Side-chain swaps in a minibinder against acetate--CoA ligase

The target is acetate--CoA ligase, possibly just one domain of it: MLVTQGYYDTMDAGYMDEEGYIYVMSRVDDVINVAGHRISAGAIEESVLSHGTVADCAVVGKEDPLKGHVPLALCVLKKDISTTEEQVLEEIVKHVRQSIGPVAAFRKAVFVKQLPKTRSGKIPRSALSALVNGKPYKVSPTIEDPSIFGHIEEMLKQAL

The starting binder has 64 residues: QSRREVFRELEEYMYRVYLKNGISKDNEKYVEYFADEIAFDFKDKGITFEESLAVLRELLRRLQ

The two are predicted to dock like this:
């Protein structure tokens, strides 16, 4: 059957081959449904992170009237960037559309100062997804700095 | 680059990226989706959504 790829370090689906080797396919919450196409948020995150200006990235599905959802990247830039955010955005969008494909409908990133993380370093993507889509969400007590959600909300109001 | 050449590139792009894997989507919503993404990729060449949609529908008609 299918092997788990091992691209993921969180909630993974997996199986074992006949030699006992474990394969991790993808996270259960990793899929963005773009007009019926199942797009890996993790794959987009990896593509965005390959850009030399990006320090950190989380990709969630943003509701879209035509496509159902489209991916939206929340990106933290490195401190010593010598180019503009506008130029970085253009480069990231081109790179993702070339590496993942235009079917993913990736067109947008929002630059934020930091991403919320649990004490174990996990990004709460379900809460971020709700925040991005204007839906109710709870900030888990395991989140180190819950004020980051308010900062991201303000940035989204300006960007969206 | 002439408008005729841009439209030839557009048709080739539609076929290469979207049609060869099948727009097996069964309704107008998915045709509009592909046209919108194609127009985004050709925006620097002045292709509008309406132009993208018209070309895509004509190609689909010829192929079906």
């Amino acid at each position: 059957m299918l092997v788990t790829q091992g691209y993921y370090d969180t909630m993974d689906a997996g199986y074992m081959d006949e030699e006992g080797y474990i394969y991790v396919m993808s996270r259960v919450d990793d899929v963005i449904n773009v007009a019926g196409h199942r797009i890996s948020a993790g794959a987009i995150e990896e593509s965005v992170l390959s850009h030399g200006t990006v320090a950190d990235c989380a990709v969630v599905g943003k509701e879209d009237p035509l496509k159902g959802h489209v991916p939206l990247a929340l990106c933290v830039l490195k401190k010593d960037i010598s180019t503009t955010e506008e130029q970085v955005l253009e480069e990231i969008v081109k790179h993702v559309r070339q590496s993942i494909g235009p079917v993913a409908a990736f067109r947008k990133a929002v630059f934020v100062k930091q991403l919320p993380k649990t004490r174990s370093g996990k990004i709460p993507r379900s809460a971020l997804s709700a925040l991005v889509n204007g839906k109710p969400y709870k900030v888990s007590p395991t989140i180190e700095d819950p004020s980051i959600f308010g900062h991201i909300e303000e940035m989204l109001k300006q960007a969206l | 680059q002439s408008r005729r050449e841009v439209f030839r590139e557009l048709e080739e792009y539609m076929y290469r990226v979207y049609l060869k894997n099948g727009i097996s989507k069964d309704n107008e919503k998915y045709v509009e989706y592909f046209a919108d993404e194609i127009a985004f990729d050709f925006k620097d060449k002045g292709i509008t959504f309406e132009e993208s949609l018209a070309v895509l529908r004509e190609l689909l008609r010829r192929l079906q």

Every structure and binding outcome described here comes from computed predictions, and none has been measured.

The first mutant swaps D to F at position 36, in the binder's second helix. D36 forms salt bridges with target K67 and R107, plus a backbone hydrogen bond with R107. Predicted binding is diminished by the swap. The mutant has no reliable placement on the target, probably because a neutral ring cannot pair with positive side chains as a carboxylate does. The starting design remains the incumbent, the best so far.

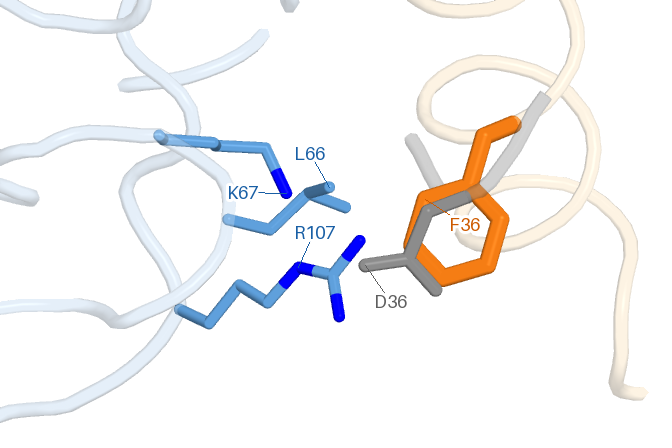
D to F at binder position 36, with the old side chain gray, the new one orange, and target L66, K67 and R107 blue. Each close-up shows one of several predicted models, with close polar atoms joined by dashes; only those that persist from model to model count as bonds in the text.

The next mutant swaps Y to W at position 30, E to I at 37 and F to W at 40, all in the second helix. Y30 rests on target A35, E37 pairs with target K67, R97 and R107, and F40 lies against target V93, R97 and R107. With these swaps, the binder's modelled hold loosens greatly. No dependable complex emerges. Losing the charge at 37 is a plausible cause, though either bulky tryptophan could contribute.

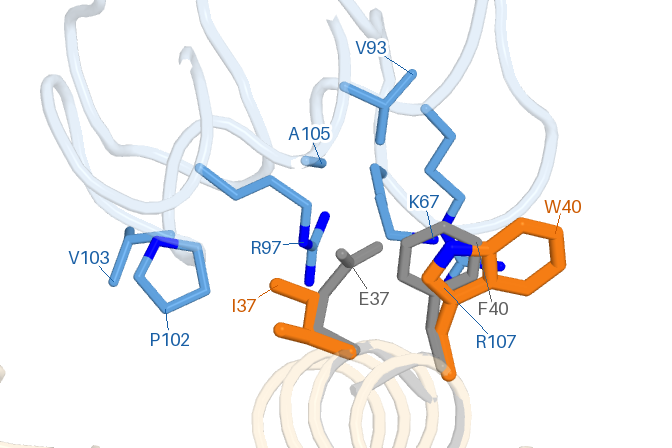
E to I at 37 and F to W at 40, laid onto the incumbent's pose near target K67, V93, R97 and R107.

Another mutant swaps F to S at position 34, a second-helix residue with no consistent target contact. The predicted effect on binding is essentially null. Serine makes no lasting contact either, which may explain why so large a change in size matters so little here. The incumbent keeps F34.

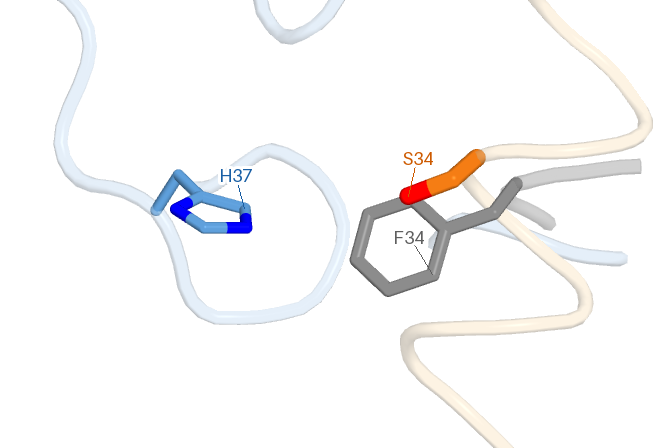
F to S at binder position 34, with target H37.

Next come Y to R at position 18, K to M at 29 and E to Y at 37. Y18, in the first helix, leans on target P102 and V103, K29 has no regular partner, and E37 reaches the target's basic cluster of K67, R97 and R107. Computed binding after these swaps is much weaker. The binder's position becomes uncertain. The mutant removes an acid and adds an arginine while facing a positive patch, and either might hurt.

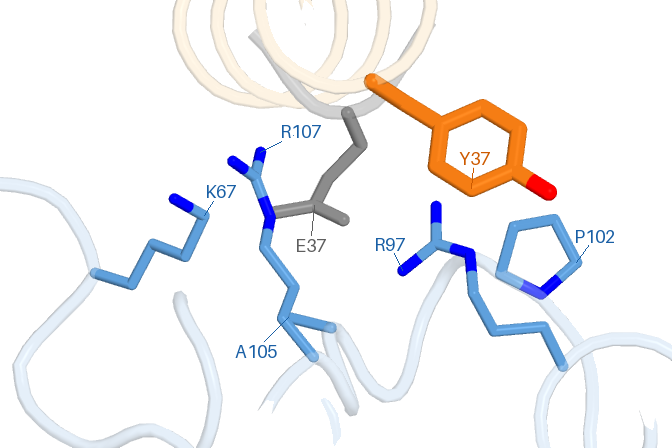
E to Y at 37, laid onto the incumbent's pose among target K67, R97, P102, A105 and R107.

A further mutant swaps E to D at position 37, F to N at 40 and D to P at 41. All three original residues touch target R97, the acids through salt bridges and F40 through packing. The combination appears highly detrimental to predicted binding. With no trustworthy pose, only general chemistry suggests why: aspartate keeps the charge but shortens the reach, asparagine gives up a broad nonpolar face, and proline tends to disrupt a helix.

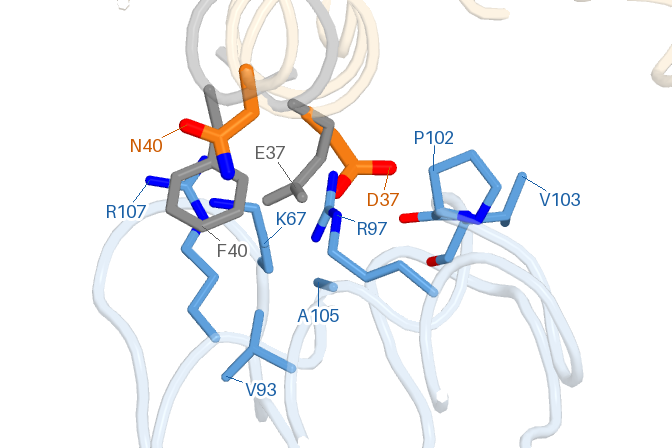
E to D at 37 and F to N at 40, superimposed on the incumbent's pose beside target K67, V93, R97 and R107.

Here the swaps are Y to M at position 30, E to N at 37 and F to Y at 40. In the incumbent, these sites meet target A35, the basic cluster and the surface around target V93, respectively. Modelled binding is diminished. The new contacts cannot be read with confidence. Asparagine is polar but uncharged, so lost salt bridges are a reasonable suspect, although the three effects cannot be separated here.

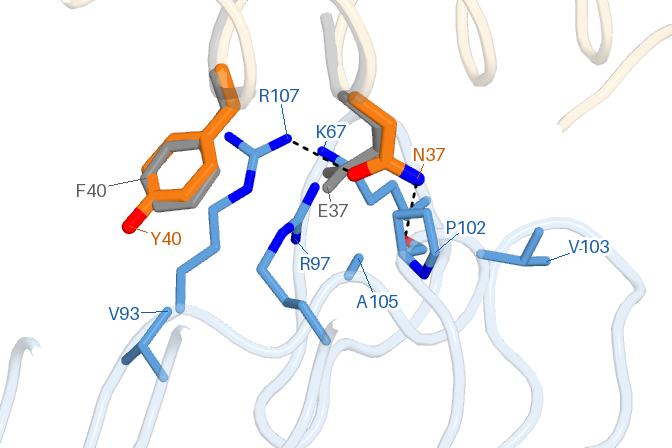
E to N at 37 and F to Y at 40, with target K67, V93, R97 and R107.

The following mutant swaps Y to I at position 30, Y to D at 33 and D to I at 36. Y30 touches target A35, while Y33 sits against target V34, A35 and K67 and hydrogen-bonds to the backbone of target V103. D36 pairs with target K67 and R107. With these swaps, the predicted hold loosens sharply, and no convincing bound arrangement remains. A charge now occupies a largely nonpolar site and a hydrocarbon occupies a charged one, so both may be mismatched.

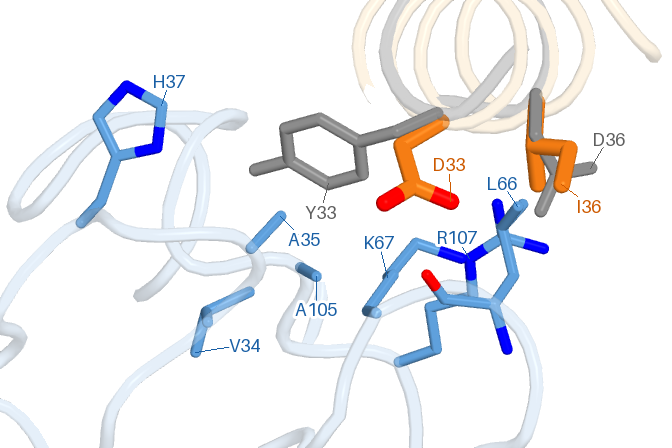
Y to D at 33 and D to I at 36, laid onto the incumbent's pose near target V34, A35, K67 and R107.

Now take Y to M at position 18, E to V at 32 and D to Y at 36. Y18 contacts target P102 and V103, E32 only grazes target L66, and D36 bridges to target K67 and R107. The computed effect on binding is unfavorable. The pose is again unresolved. Removing the acid at 36 could account for this, as in the first mutant, without clearing the other swaps. The starting design is still the incumbent.

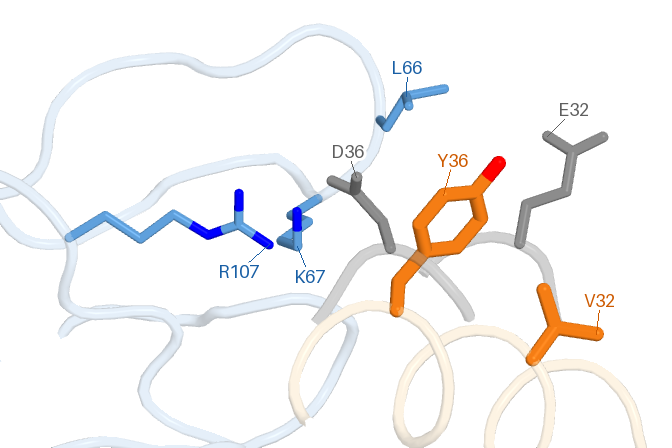
D to Y at 36 and E to V at 32, beside target L66, K67 and R107.

In the first helix, a mutant swaps V to F at position 17, where valine rests on target P102. Predicted binding after the swap is about the same. Phenylalanine meets the same proline and finds no other partner, so its extra bulk seems to add little. V17 stays.

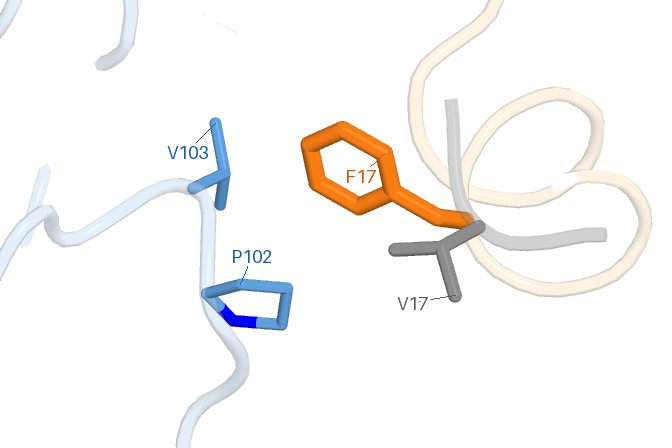
V to F at binder position 17, with target P102 and V103.

The next mutant swaps Y to M at position 30 on its own, replacing the ring that lies against target A35. The swap appears strongly beneficial to modelled binding, and this mutant becomes the incumbent. M30 itself only brushes target H37, but contacts shift elsewhere. Binder Y13 and E37 now meet target P102, and binder K20 hydrogen-bonds to the backbone of target I100. Binder D36 loses its salt bridge to target K67 and its backbone hydrogen bond with target R107. A slimmer, flexible side chain may let the whole binder settle better. The same swap was part of an earlier losing mutant, which suggests that its companions at 37 and 40 masked its value.

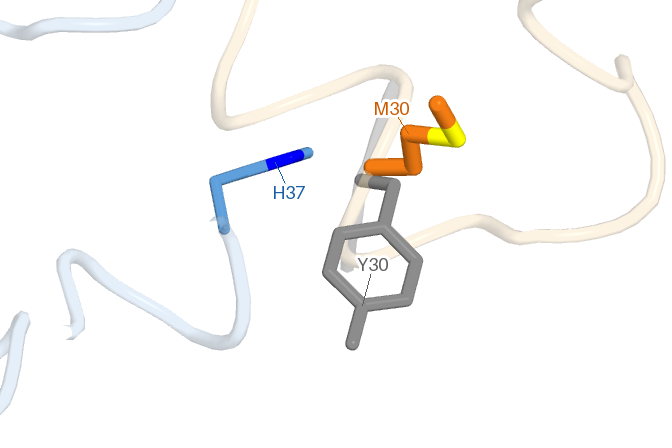
Y to M at 30 near target H37, with the old binder laid onto the new pose.

On this background come M to I at position 14, N to Y at 21 and Y to F at 33. In the first helix, M14 has no stable target contact and N21 just reaches target V103. Y33 lies among target V34, A35, H37, K67 and V103, with a hydrogen bond to the V103 backbone. Predicted binding is enhanced, and all three swaps enter the incumbent. I14 still lacks a partner, Y21 covers target P102 and V103, and F33 gives up the hydrogen bond while adding target A105. Binder D36 regains target K67, while binder Y13 and V17 ease off target P102. Better nonpolar packing is a likely reason, but this mutant alone cannot assign the credit.

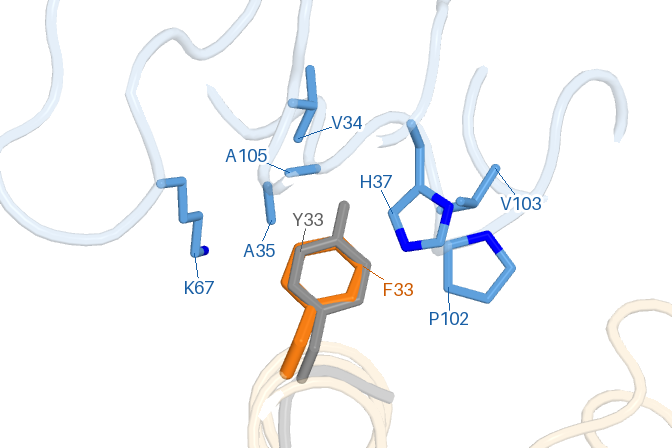
Y to F at 33, among target V34, A35, H37, K67, V103 and A105.

One mutant then swaps Y back to N at position 21, removing the ring from target P102 and V103. With this swap, the computed hold loosens greatly. Asparagine makes no sustained contact, and although binder V17 and Y18 now lean on target P102 and binder M30 on target H37, they do not compensate. The nonpolar patch probably favors a broad ring over a short amide. Y21 is kept.

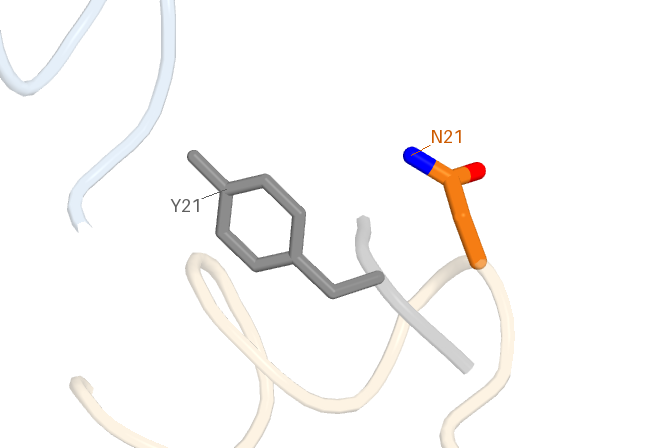
Y to N at 21, with the old binder laid onto the new pose and no target residue close enough to draw.

Another swaps I back to M at position 14, where isoleucine has no regular target partner. The expected effect on binding is about null. Methionine has no partner either, so this position probably contributed little to the triple swap. Binder Y21 loses its contact with target P102 at no evident cost, hinting that its contact with target V103 may matter more. The incumbent retains I14.

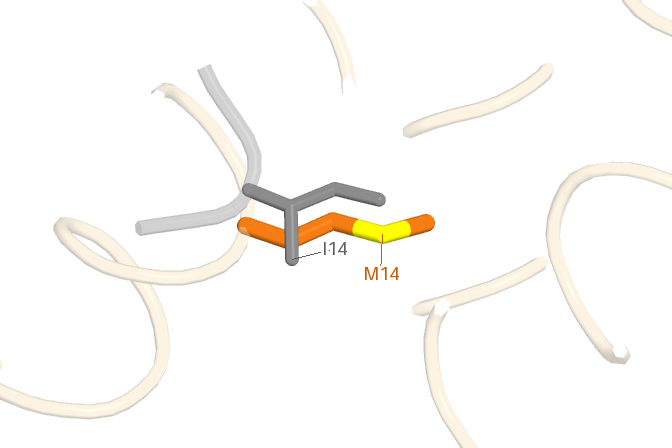
I to M at 14, with no target residue near enough to show.

The next swaps F back to Y at position 33, where the ring nestles among target V34, A35, H37, K67, V103 and A105. Predicted binding after the swap is much weaker. Tyrosine restores the hydrogen bond to the target V103 backbone but loses A105. Binder Y21 leaves target P102 as binder V17 and Y18 move onto it, and binder M30 meets target H37. The hydroxyl may seat the ring less well, or cost more to strip of water than its bond repays. An added hydrogen bond need not improve a design, and F33 stays.

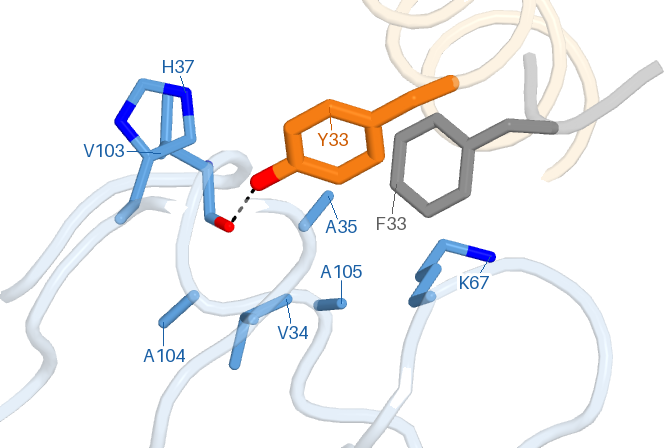
F to Y at 33, with target V34, A35, H37, K67, V103 and A105.

Now consider E to H at position 37. The glutamate forms salt bridges with target K67, R97 and R107, makes a backbone hydrogen bond with R97, and lies against target P102 and A105. The swap appears severely detrimental to computed binding. No reliable complex is predicted. Histidine is mostly neutral and presumably cannot hold the basic cluster, and this time no accompanying swap shares the blame.

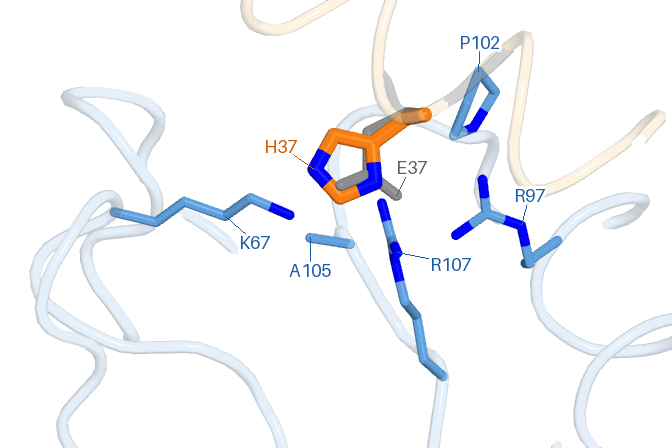
E to H at 37, laid onto the incumbent's pose among target K67, R97, P102, A105 and R107.

Here the swaps are K to I at position 20, Y to I at 21 and F to W at 40. K20 skims target I100 and G101, Y21 covers target P102 and V103, and F40 rests on target V93, R97 and R107. Modelled binding is greatly diminished. I20 has no lasting contact, I21 only grazes target P102, and W40 keeps the partners of F40. Binder V17 and Y18 again shift onto target P102, and binder M30 onto target H37. The resemblance to the asparagine mutant at 21 points to the lost ring, though the other swaps may contribute.

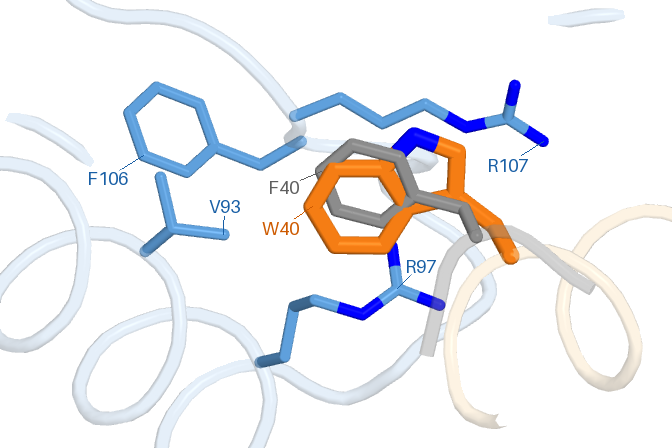
F to W at 40, beside target V93, R97, F106 and R107.

Another mutant swaps E to W at position 37, replacing the acid that engages the target's basic cluster and touches target P102 and A105. With this swap, the predicted hold loosens drastically. The binder cannot be placed with any certainty. Tryptophan offers plenty of surface, but it lacks the charge and may be too large for the site. E37 remains.

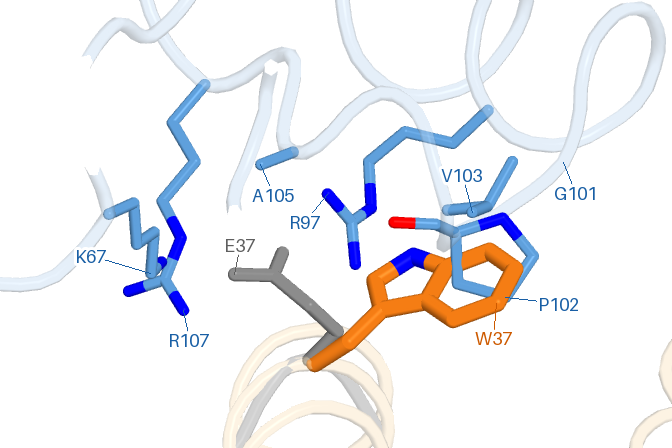
E to W at 37, superimposed on the incumbent's pose near target K67, R97, P102, A105 and R107.

Back in the first helix, a mutant swaps V to R at position 17, where valine lightly touches target P102. The computed effect on binding is unfavorable. Arginine lies against P102 and hydrogen-bonds to the backbone of target R97 and Q98, and binder Y18 also meets P102. However, binder F33 loses target H37 and A105. The new bonds may draw the binder away from better packing, or the added positive charge may be unwelcome near target R97. The incumbent keeps V17.

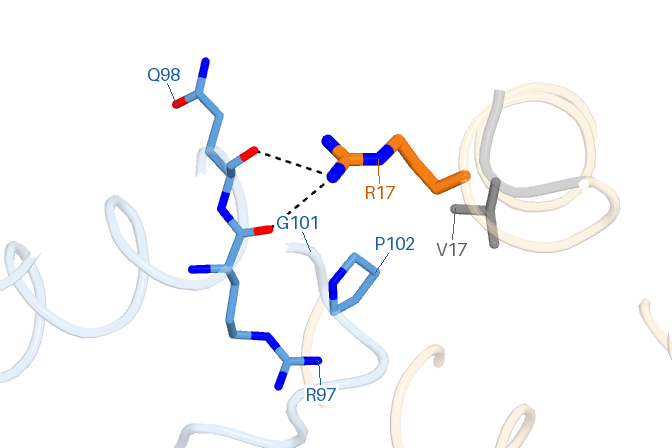
V to R at 17, with target R97, Q98, G101 and P102.

The best design overall carries M to I at 14, N to Y at 21, Y to M at 30 and Y to F at 33. Its interface is confidently modelled, and it is predicted to bind far better than the start.

Its sequence is: QSRREVFRELEEYIYRVYLKYGISKDNEKMVEFFADEIAFDFKDKGITFEESLAVLRELLRRLQ

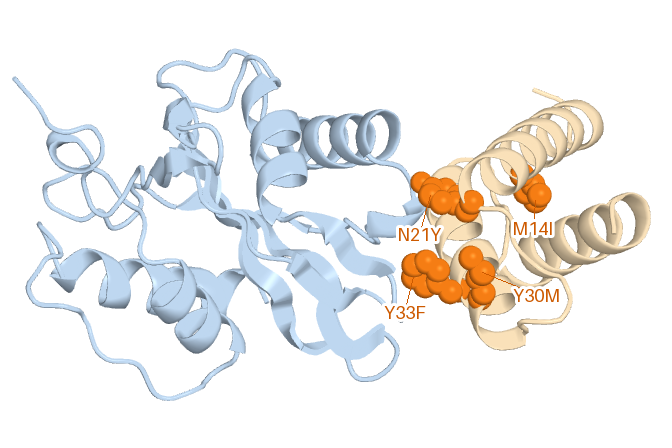
The whole final complex, with the target pale blue, the binder pale orange and the side chains that differ from the start as orange spheres.

Against this target, the predictions favor a helix that presents acids to target K67, R97 and R107. Glutamate at binder position 37 has the strongest support, since every mutant replacing it fares worse, and aspartate at 36 is also preferred. Binder D41 pairs with target R97, and binder F40 lies across target V93, R97 and R107. Both are sensible to keep, although neither is tested alone.

Beside the acids, the predictions favor aromatic packing: phenylalanine rather than tyrosine at binder position 33, among target V34, A35, H37, V103 and A105, and tyrosine at 21, over target P102 and V103. Methionine is much preferred to tyrosine at 30, apparently through how the binder sits as a whole. Binder F34 meets target H37 and V103 in the final complex, so its early tolerance of serine may no longer hold, while position 14 accepts either isoleucine or methionine. The predictions argue against uncharged replacements at 36 or 37, giving up the ring at 21, a hydroxyl on the ring at 33 and arginine at 17.